Biochemist: How does the starting nanobody sit on its target, homocysteine S-methyltransferase?

The target: MTKVTILDGGMGRELKRIGAPFSQPLWSAQALIESPKHVAQAHLGFIEAGAEIITVNSYACVPFHLGEELYAEQGAQLAEKAAKIARDTVTESQKEVLVAGSIPPAFGSYRPDLFEAQKALEISDTLFKAQEPHVDIWLAETVASIAEAKVITQVLSKTDKPSYISYTLIDEVDEPARLRSGELVTDAVAQLLKTNASGIFFNCSIPEVVEQAIKDVNQVLEKAGKTLTIGVFANSFTPIKSGHQPMTPSKSYATSLLWNI

The nanobody: EVQLVESGGGVVQPGRSLRLSCAASGFTDDDSLLSWVRQAPGKGLEWIGDIWYDGHTNYNPSLKSLVTISRDDSTNTLYLQMNSLRAEDTAIYYCAKGDPEDPHDDPLWGKGTLVTVSS

Computed backbone of the complex, before any changes:
Amino acid sequence: MTKVTILDGGMGRELKRIGAPFSQPLWSAQALIESPKHVAQAHLGFIEAGAEIITVNSYACVPFHLGEELYAEQGAQLAEKAAKIARDTVTESQKEVLVAGSIPPAFGSYRPDLFEAQKALEISDTLFKAQEPHVDIWLAETVASIAEAKVITQVLSKTDKPSYISYTLIDEVDEPARLRSGELVTDAVAQLLKTNASGIFFNCSIPEVVEQAIKDVNQVLEKAGKTLTIGVFANSFTPIKSGHQPMTPSKSYATSLLWNI
Amino acid sequence: EVQLVESGGGVVQPGRSLRLSCAASGFTDDDSLLSWVRQAPGKGLEWIGDIWYDGHTNYNPSLKSLVTISRDDSTNTLYLQMNSLRAEDTAIYYCAKGDPEDPHDDPLWGKGTLVTVSS
């Protein structure tokens, strides 16, 4: 039976909307550094809009975004600060909301070509340790290759908390489904079954390709006699016609996560 | 306000080349991920490829030999060069802007430009 869970919306878009400090290349990390109240306000806004999971604002806490010097000096501290802000916001809200720790692609989203395993392990381990005391679950998003997933799952093997690996796909509908790297989804599932991961998700991909990916996952699980939670983010690359009405703020700041499909 | 406007579509004969443009306005951000996506009549979306701020490109493997994506930062314009056009390349072509560091955000889409490949 499909379960729908409301996930938080885009942190960067919300920070801009509420007037938080925001500059590139620091992106959401600038608000974390200069105005942590705005980070808490964004989390609370998502919670009030009905989010059942909020995600720690640590996605930009990697050398790729902070730069090597700032990351070396404060990367772990910023990630811990982000996790604590998320936890404190949930506690103060008195709502039943989970805090998801965030493990981003260590070398930037959609860039499996930049991946280097030893450095990725060091970065991901640093982010894991910084967030772990403050989170309920783990979410690694926009994973583009099996090599990236191996590093992330190696780091996450050190916790008993549920972890979910969300892959991004090549948006080509023909069988079989492939990760952005070109690797098969069936091979990604096989690797994930050797880990302590609780589920496999898909984000930032078109619905038709995600449907094929789910079929490919189920084929592997059935053959292996194994189970994983399967989920999808409801966001999509849906074209908007000229003159389309803006979304309402309370509804436009949430993403649906579909479980057990 | 951020807007993406595609242009350069029209009717073209098979075997010819066509270059589409996507003019971006309302931002000067240089860490965007810009993409081309198309939708043929009666079919779903098909990702063509994308380009990062540093010029790195990724392509749909089935289209890689037929297309080239480029950008001109001085005019904030994204291009799609298509060669050896075929009837199956008839589609509405969209550009999209994503924020690669905000995985929960929806991408911004243009309104599209129609390409018809026909004798």
């Amino acid at each position: 039976m499909t379960k729908v869970t409301i996930l938080d919306g885009g942190m960067g878009r919300e920070l801009k909307r509420i007037g938080a400090p925001f500059s590139q290349p620091l992106w959401s990390a600038q608000a974390l550094i200069e105005s942590p109240k705005h980070v808490a306000q964004a989390h609370l806004g998502f919670i009030e809009a009905g989010a059942e999971i909020i995600t720690v604002n640590s996605y930009a806490c990697v050398p790729f975004h902070l730069g090597e010097e700032l990351y070396a000096e404060q990367g772990a501290q910023l990630a811990e600060k982000a996790a604590k802000i998320a936890r404190d916001t949930v506690t103060e809200s008195q709502k039943e909301v989970l805090v998801a720790g965030s493990i981003p692609p260590a070398f930037g989203s959609y860039r499996p070509d930049l991946f280097e395993a030893q450095k990725a392990l060091e970065i991901s381990d640093t982010l894991f340790k910084a967030q772990e005391p403050h989170v309920d679950i783990w979410l690694a998003e926009t994973v583009a290759s099996i090599a990236e997933a191996k590093v992330i799952t190696q780091v996450l093997s050190k916790t008993d908390k549920p972890s979910y690996i969300s892959y991004t796909l090549i948006d080509e509908v023909d069988e079989p489904a492939r990760l952005r790297s070109g690797e098969l989804v069936t091979d990604a599932v096989a690797q994930l079954l050797k880990t302590n991961a609780s589920g496999i998700f898909f984000n930032c991909s078109i619905p038709e390709v995600v449907e094929q990916a789910i079929k490919d996952v189920n084929q592997v699980l059935e053959k292996a006699g194994k189970t994983l939670t399967i989920g999808v983010f409801a966001n999509s690359f849906t074209p908007i016609k000229s003159g389309h009405q803006p979304m309402t703020p309370s509804k436009s700041y949430a993403t649906s996560l579909l479980w057990n499909i | 306000e951020v807007q993406l406007v595609e242009s350069g579509g029209g009717v073209v004969q098979p075997g010819r080349s066509l270059r589409l443009s996507c003019a971006a306005s309302g931002f000067t951000d240089d860490d965007s991920l810009l993409s081309w996506v198309r939708q043929a009549p009666g079919k779903g979306l098909e990702w063509i490829g994308d380009i990062w701020y540093d010029g790195h490109t990724n392509y749909n493997p089935s289209l890689k030999s037929l297309v080239t994506i480029s950008r001109d930062d001085s005019t904030n314009t994204l291009y799609l060069q298509m060669n050896s056009l075929r009837a199956e390349d008839t589609a509405i072509y969209y550009c999209a802007k994503g924020d690669p560091e905000d995985p929960h955000d929806d991408p911004l889409w243009g309104k599209g430009t129609l390409v018809t490949v026909s004798s």

Structural biologist: All structures and binding effects here come from computation, not measurement. Numbering is sequential along each chain. The binder's CDR3 loop sets His104 against target Asp8 and Glu141, while its Asp102 hydrogen-bonds to the target backbone from Met11 to Arg13. CDR2 lies against target Tyr110 and Arg111, and framework Trp47 pairs backbone to backbone with target Asp171.

Biochemist: What happens with arginine in place of both Asn58 and His104 in the binder?

Structural biologist: That candidate underperforms in silico, so the start remains the working design. Framework Asn58 only grazes target Tyr110, whereas His104 hydrogen-bonds to target Asp8 and Glu141. The candidate cannot be placed reliably, and neither replacement can be blamed alone.

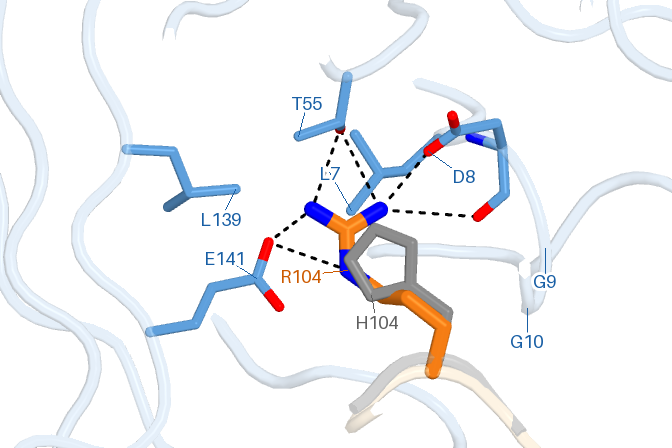
Arginine (orange) in place of His104 (gray), with target residues including Asp8, Thr55 and Glu141 in blue. Only one of the repeated predictions is pictured each time, with dashes for its possible hydrogen bonds; the description keeps to bonds found in a majority of the models.

Biochemist: And phenylalanine in place of Trp52, in CDR2?

Structural biologist: The modelled interaction gets stronger, and this becomes the working design. Phenylalanine keeps tryptophan's packing against target Tyr110 and Arg111 but leaves Ser109, while binder His104 gains contact with target Thr55. A smaller ring apparently suffices, though the contacts do not clearly explain the gain.

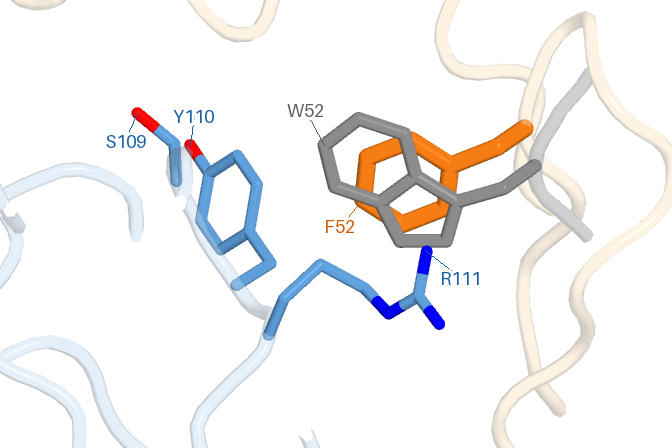
Phenylalanine in place of Trp52, beside target Ser109, Tyr110 and Arg111.

Biochemist: What about serine in place of Pro103, in CDR3?

Structural biologist: It scores below the working design and is dropped. Serine keeps proline's contacts with target Tyr59 and Glu141 and adds hydrogen bonds to Glu141 and Asn203, but binder His104 loses its backbone bond to target Thr255. Proline's rigidity may matter more than the added bonds.

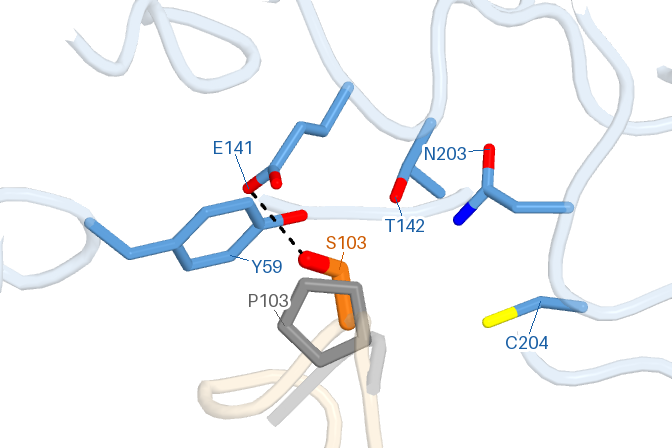
Serine in place of Pro103, near target Tyr59, Glu141 and Asn203.

Biochemist: Tyrosine in place of both His56 and Glu101?

Structural biologist: The pair is predicted to be neutral and is not kept. In CDR2, Tyr56 rests against target Arg111 and Asp113 without histidine's hydrogen bond to Arg111. In CDR3, Tyr101 gives up hydrogen bonds to target His65 and Ser109 and touches Phe64 instead of Tyr59. New packing may offset the lost polar contacts.

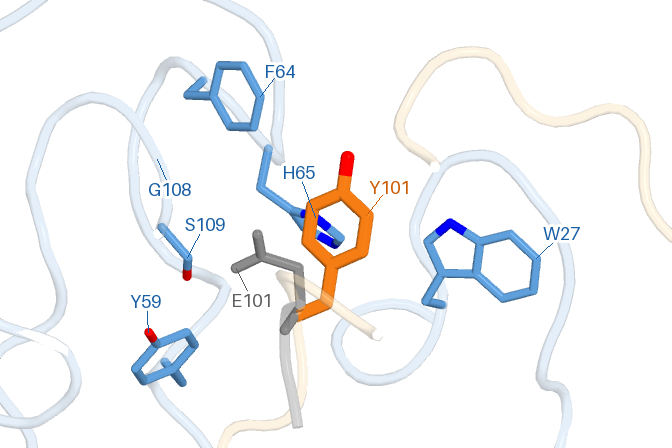
Tyrosine in place of Glu101, with target Trp27, Tyr59, Phe64 and His65.

Biochemist: How about phenylalanine in place of His104, with glycine in place of Pro107?

Structural biologist: Together they are expected to reduce affinity sharply, and both are discarded. No dependable pose emerges. Phenylalanine cannot make histidine's hydrogen bonds to the target's acids, and glycine lacks the ring that Pro107 rests on target Phe237. Either loss in CDR3 could contribute.

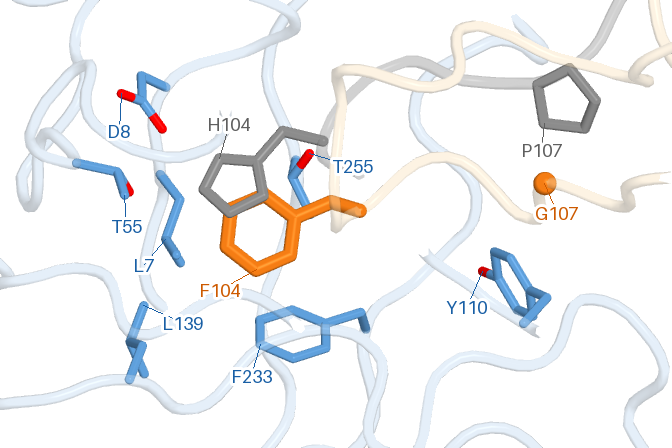
Phenylalanine in place of His104 and glycine in place of Pro107, with target Leu7, Asp8 and Phe233.

Biochemist: And valine in place of Asp105?

Structural biologist: It scores about level with the working design, which stays. This CDR3 position loses its salt bridge to target Arg13 but still lies against that residue, suggesting that the charge pair adds little overall.

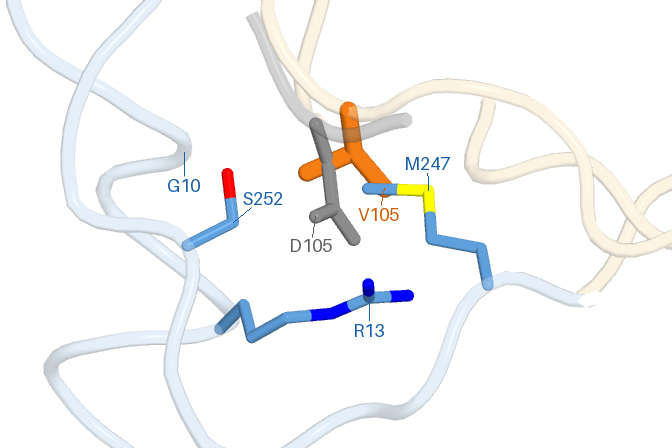
Valine in place of Asp105, near target Gly10, Arg13 and Met247.

Biochemist: What does tryptophan in place of His104 do?

Structural biologist: The modelled interaction gets weaker, so histidine stays. The pose shifts, and tryptophan meets target Tyr110 and Ser205, away from histidine's pocket among Leu7, Asp8, Glu141 and Phe233. The double ring is probably too bulky to fit there.

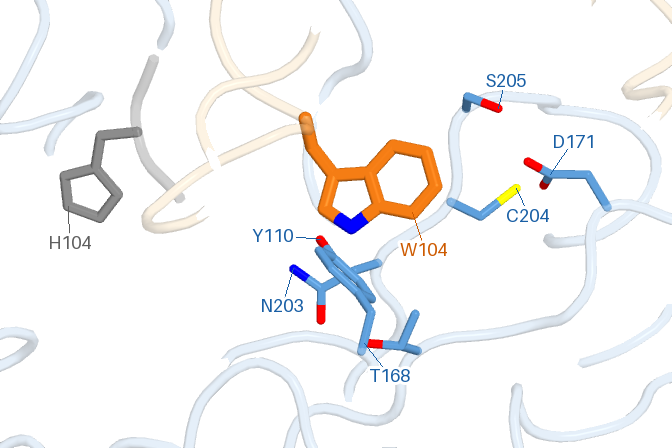
Tryptophan in place of His104, with the old binder laid onto the new pose near target Tyr110 and Ser205.

Biochemist: Asparagine in place of Asp29, in CDR1?

Structural biologist: That is expected to leave affinity about unchanged and is not carried forward. Neither residue holds a lasting contact with the target in this comparison, which may be why removing the charge matters little.

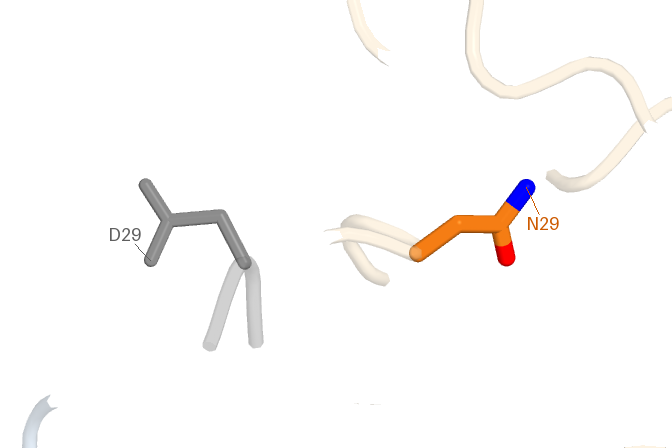
Asparagine in place of Asp29, with the old binder laid onto the new pose and no target residue close enough to draw.

Biochemist: What about leucine in place of Glu101, plus isoleucine in place of His104?

Structural biologist: This candidate scores far below the working design and is set aside. Its placement is uncertain. Hydrocarbon side chains cannot reproduce the hydrogen bonds from Glu101 to target His65 and Ser109, or from His104 to target Asp8 and Glu141. That is a plausible cost, though the two effects cannot be separated.

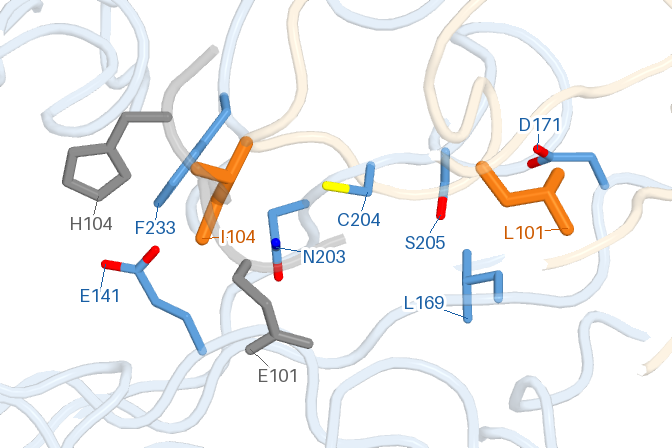
Isoleucine in place of His104 and leucine in place of Glu101, laid onto the earlier pose, with target Glu141, Asn203 and Phe233.

Biochemist: And alanine in place of Asp105, with arginine in place of Pro107?

Structural biologist: The pair outperforms in silico and becomes the working design. Ala105 gives up the salt bridge to target Arg13, which binder Asp99 now makes. Arg107 trades proline's packing on target Phe237 for a salt bridge to target Asp171. That charge match may help, but neither replacement is tested alone.

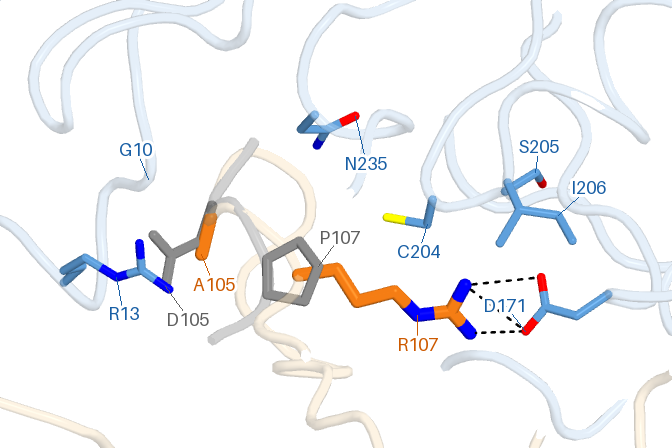
Arginine in place of Pro107 and alanine in place of Asp105, with target Arg13, Asp171 and Asn235.

Biochemist: How does tyrosine in place of His104 fare?

Structural biologist: It is predicted to be deleterious and is not adopted. Tyrosine still hydrogen-bonds to target Glu141 and touches Phe233, but loses the bonds to Asp8 and Thr255. Engaging Glu141 without Asp8 seems a poorer match for this pocket.

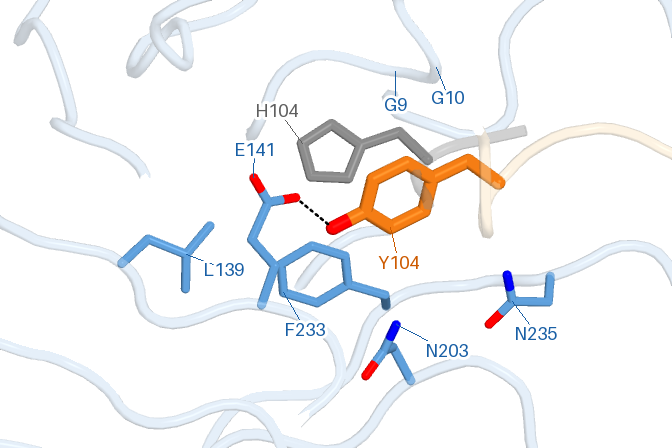
Tyrosine in place of His104, among target Gly9, Gly10, Glu141 and Phe233.

Biochemist: Serine in place of Asp30?

Structural biologist: The modelled interaction holds steady, and the working design is unchanged. This CDR1 aspartate only brushes target Gln24 and Trp27, and serine only brushes Gln24, so little seems to depend on the side chain.

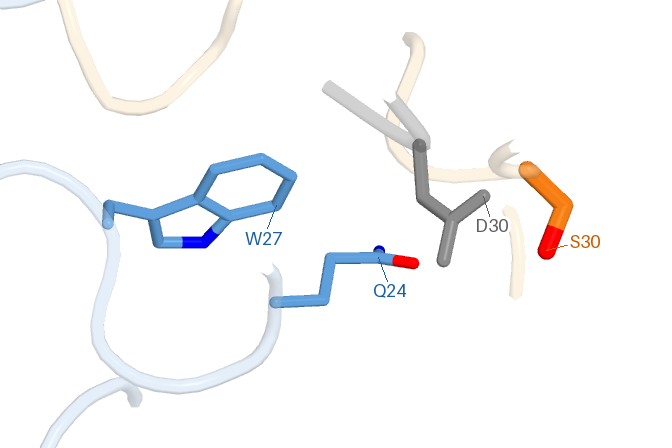
Serine in place of Asp30, beside target Gln24 and Trp27.

Biochemist: What about phenylalanine in place of Asp102?

Structural biologist: It underperforms by a wide margin in silico and is rejected. Aspartate hydrogen-bonds to the backbone of target Met11, Gly12 and Arg13, and backbone amides are natural partners for a small carboxylate. Phenylalanine has no such chemistry, and in a shifted pose it merely skims target Tyr59 and Tyr110.

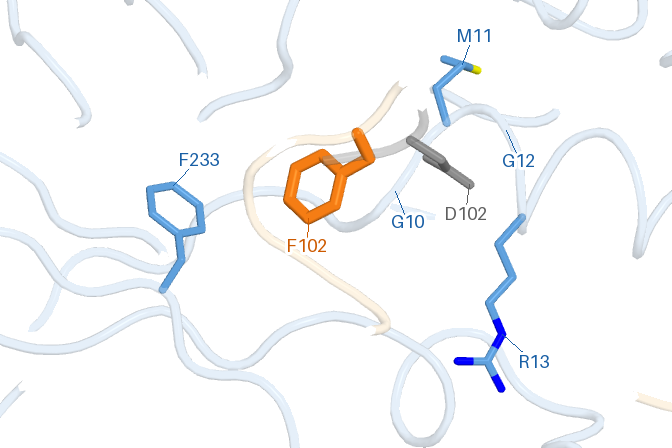
Phenylalanine in place of Asp102, with target Gly10, Met11, Gly12 and Arg13.

Biochemist: And arginine in place of His104, by itself?

Structural biologist: This is expected to enhance affinity, and it joins the working design. Arginine keeps histidine's contacts with target Leu7, Phe233 and the Asp8 backbone, forms salt bridges to Asp8 and Glu141, and hydrogen-bonds to Thr55. A flexible cation appears to suit this acidic pocket. The first candidate also carries it, but with Arg58 and without the replacements kept since, and either difference could explain that poorer result.

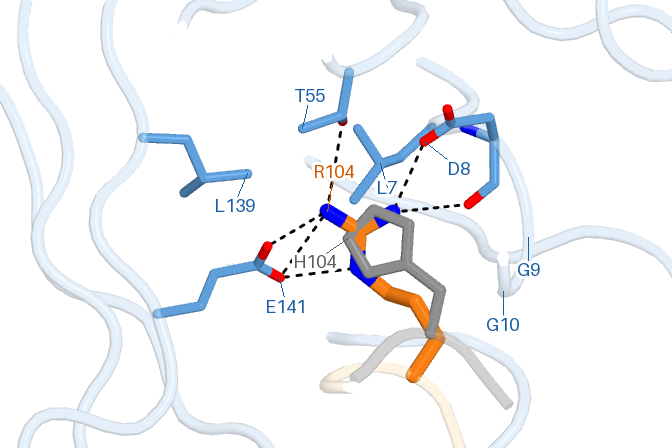
Arginine in place of His104, among target Leu7, Asp8, Thr55 and Glu141.

Biochemist: Asparagine in place of Asp99, together with glycine in place of Pro103?

Structural biologist: The modelled interaction gets much weaker, so neither is kept. Asn99 loses the backbone hydrogen bond to target Tyr110. Gly103 retains its bond to target Asn203 but loses proline's packing on Tyr59 and Glu141. A looser CDR3 would fit the serine result too, although glycine's share is not isolated.

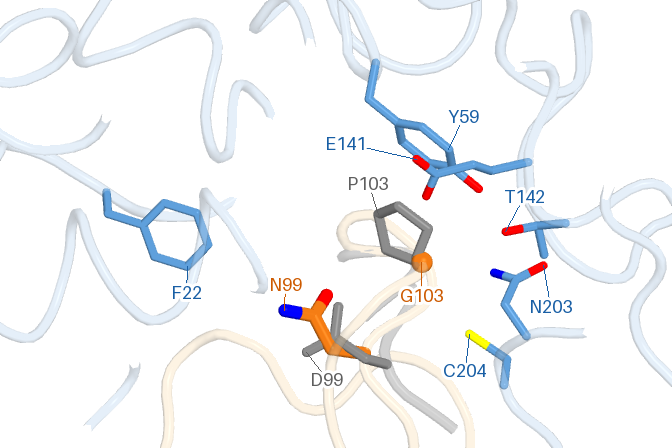
Glycine in place of Pro103 and asparagine in place of Asp99, with target Phe22, Tyr59, Glu141 and Asn203.

Biochemist: What does tyrosine in place of Asp102 do?

Structural biologist: It is predicted to be strongly deleterious, and aspartate stays. Tyrosine leans on target Gly12 and Phe22 but loses the hydrogen bond to the Arg13 backbone. As with phenylalanine, a ring seems unable to stand in for the carboxylate.

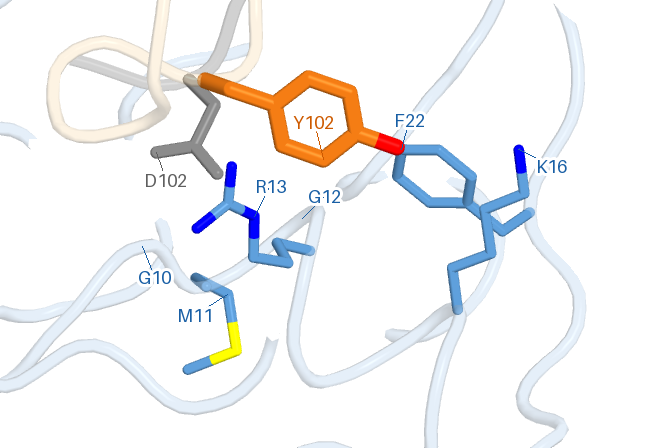
Tyrosine in place of Asp102, near target Gly12, Arg13 and Phe22.

Biochemist: Which design comes out best overall?

Structural biologist: The one with phenylalanine in place of Trp52, alanine in place of Asp105, and arginine in place of both His104 and Pro107. It scores far above the start, with a confidently predicted interface.

Its sequence: EVQLVESGGGVVQPGRSLRLSCAASGFTDDDSLLSWVRQAPGKGLEWIGDIFYDGHTNYNPSLKSLVTISRDDSTNTLYLQMNSLRAEDTAIYYCAKGDPEDPRADRLWGKGTLVTVSS

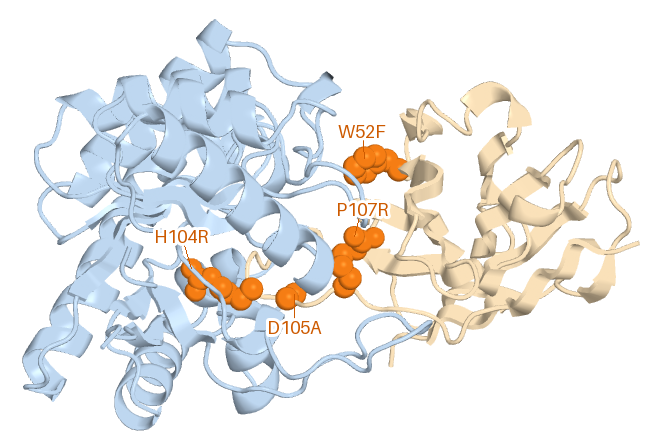
The whole final complex, with the target pale blue, the binder pale orange and side chains that differ from the start as orange spheres.

Biochemist: So what does this target want from a binder?

Structural biologist: The predictions favor a CDR3 that matches the target's polar groups: a small acid at 102 for the backbone around target Arg13, proline at 103 against target Tyr59, and arginine at 104 between target Asp8 and Glu141. They also favor Arg107, facing target Asp171, in combination with Ala105.

Outside that loop, they prefer phenylalanine to tryptophan at 52, against target Tyr110 and Arg111. Binder Trp47, Asp50 and Asp54 meet target Asp171, Arg180 and Arg111 respectively, though no candidate tests them. Binder positions 29, 30 and 105 tolerate the single replacements tried. The predictions argue against aromatic rings at 102, bulkier rings or purely hydrophobic side chains at 104, and more flexible residues at 103, with some of that evidence coming from paired replacements.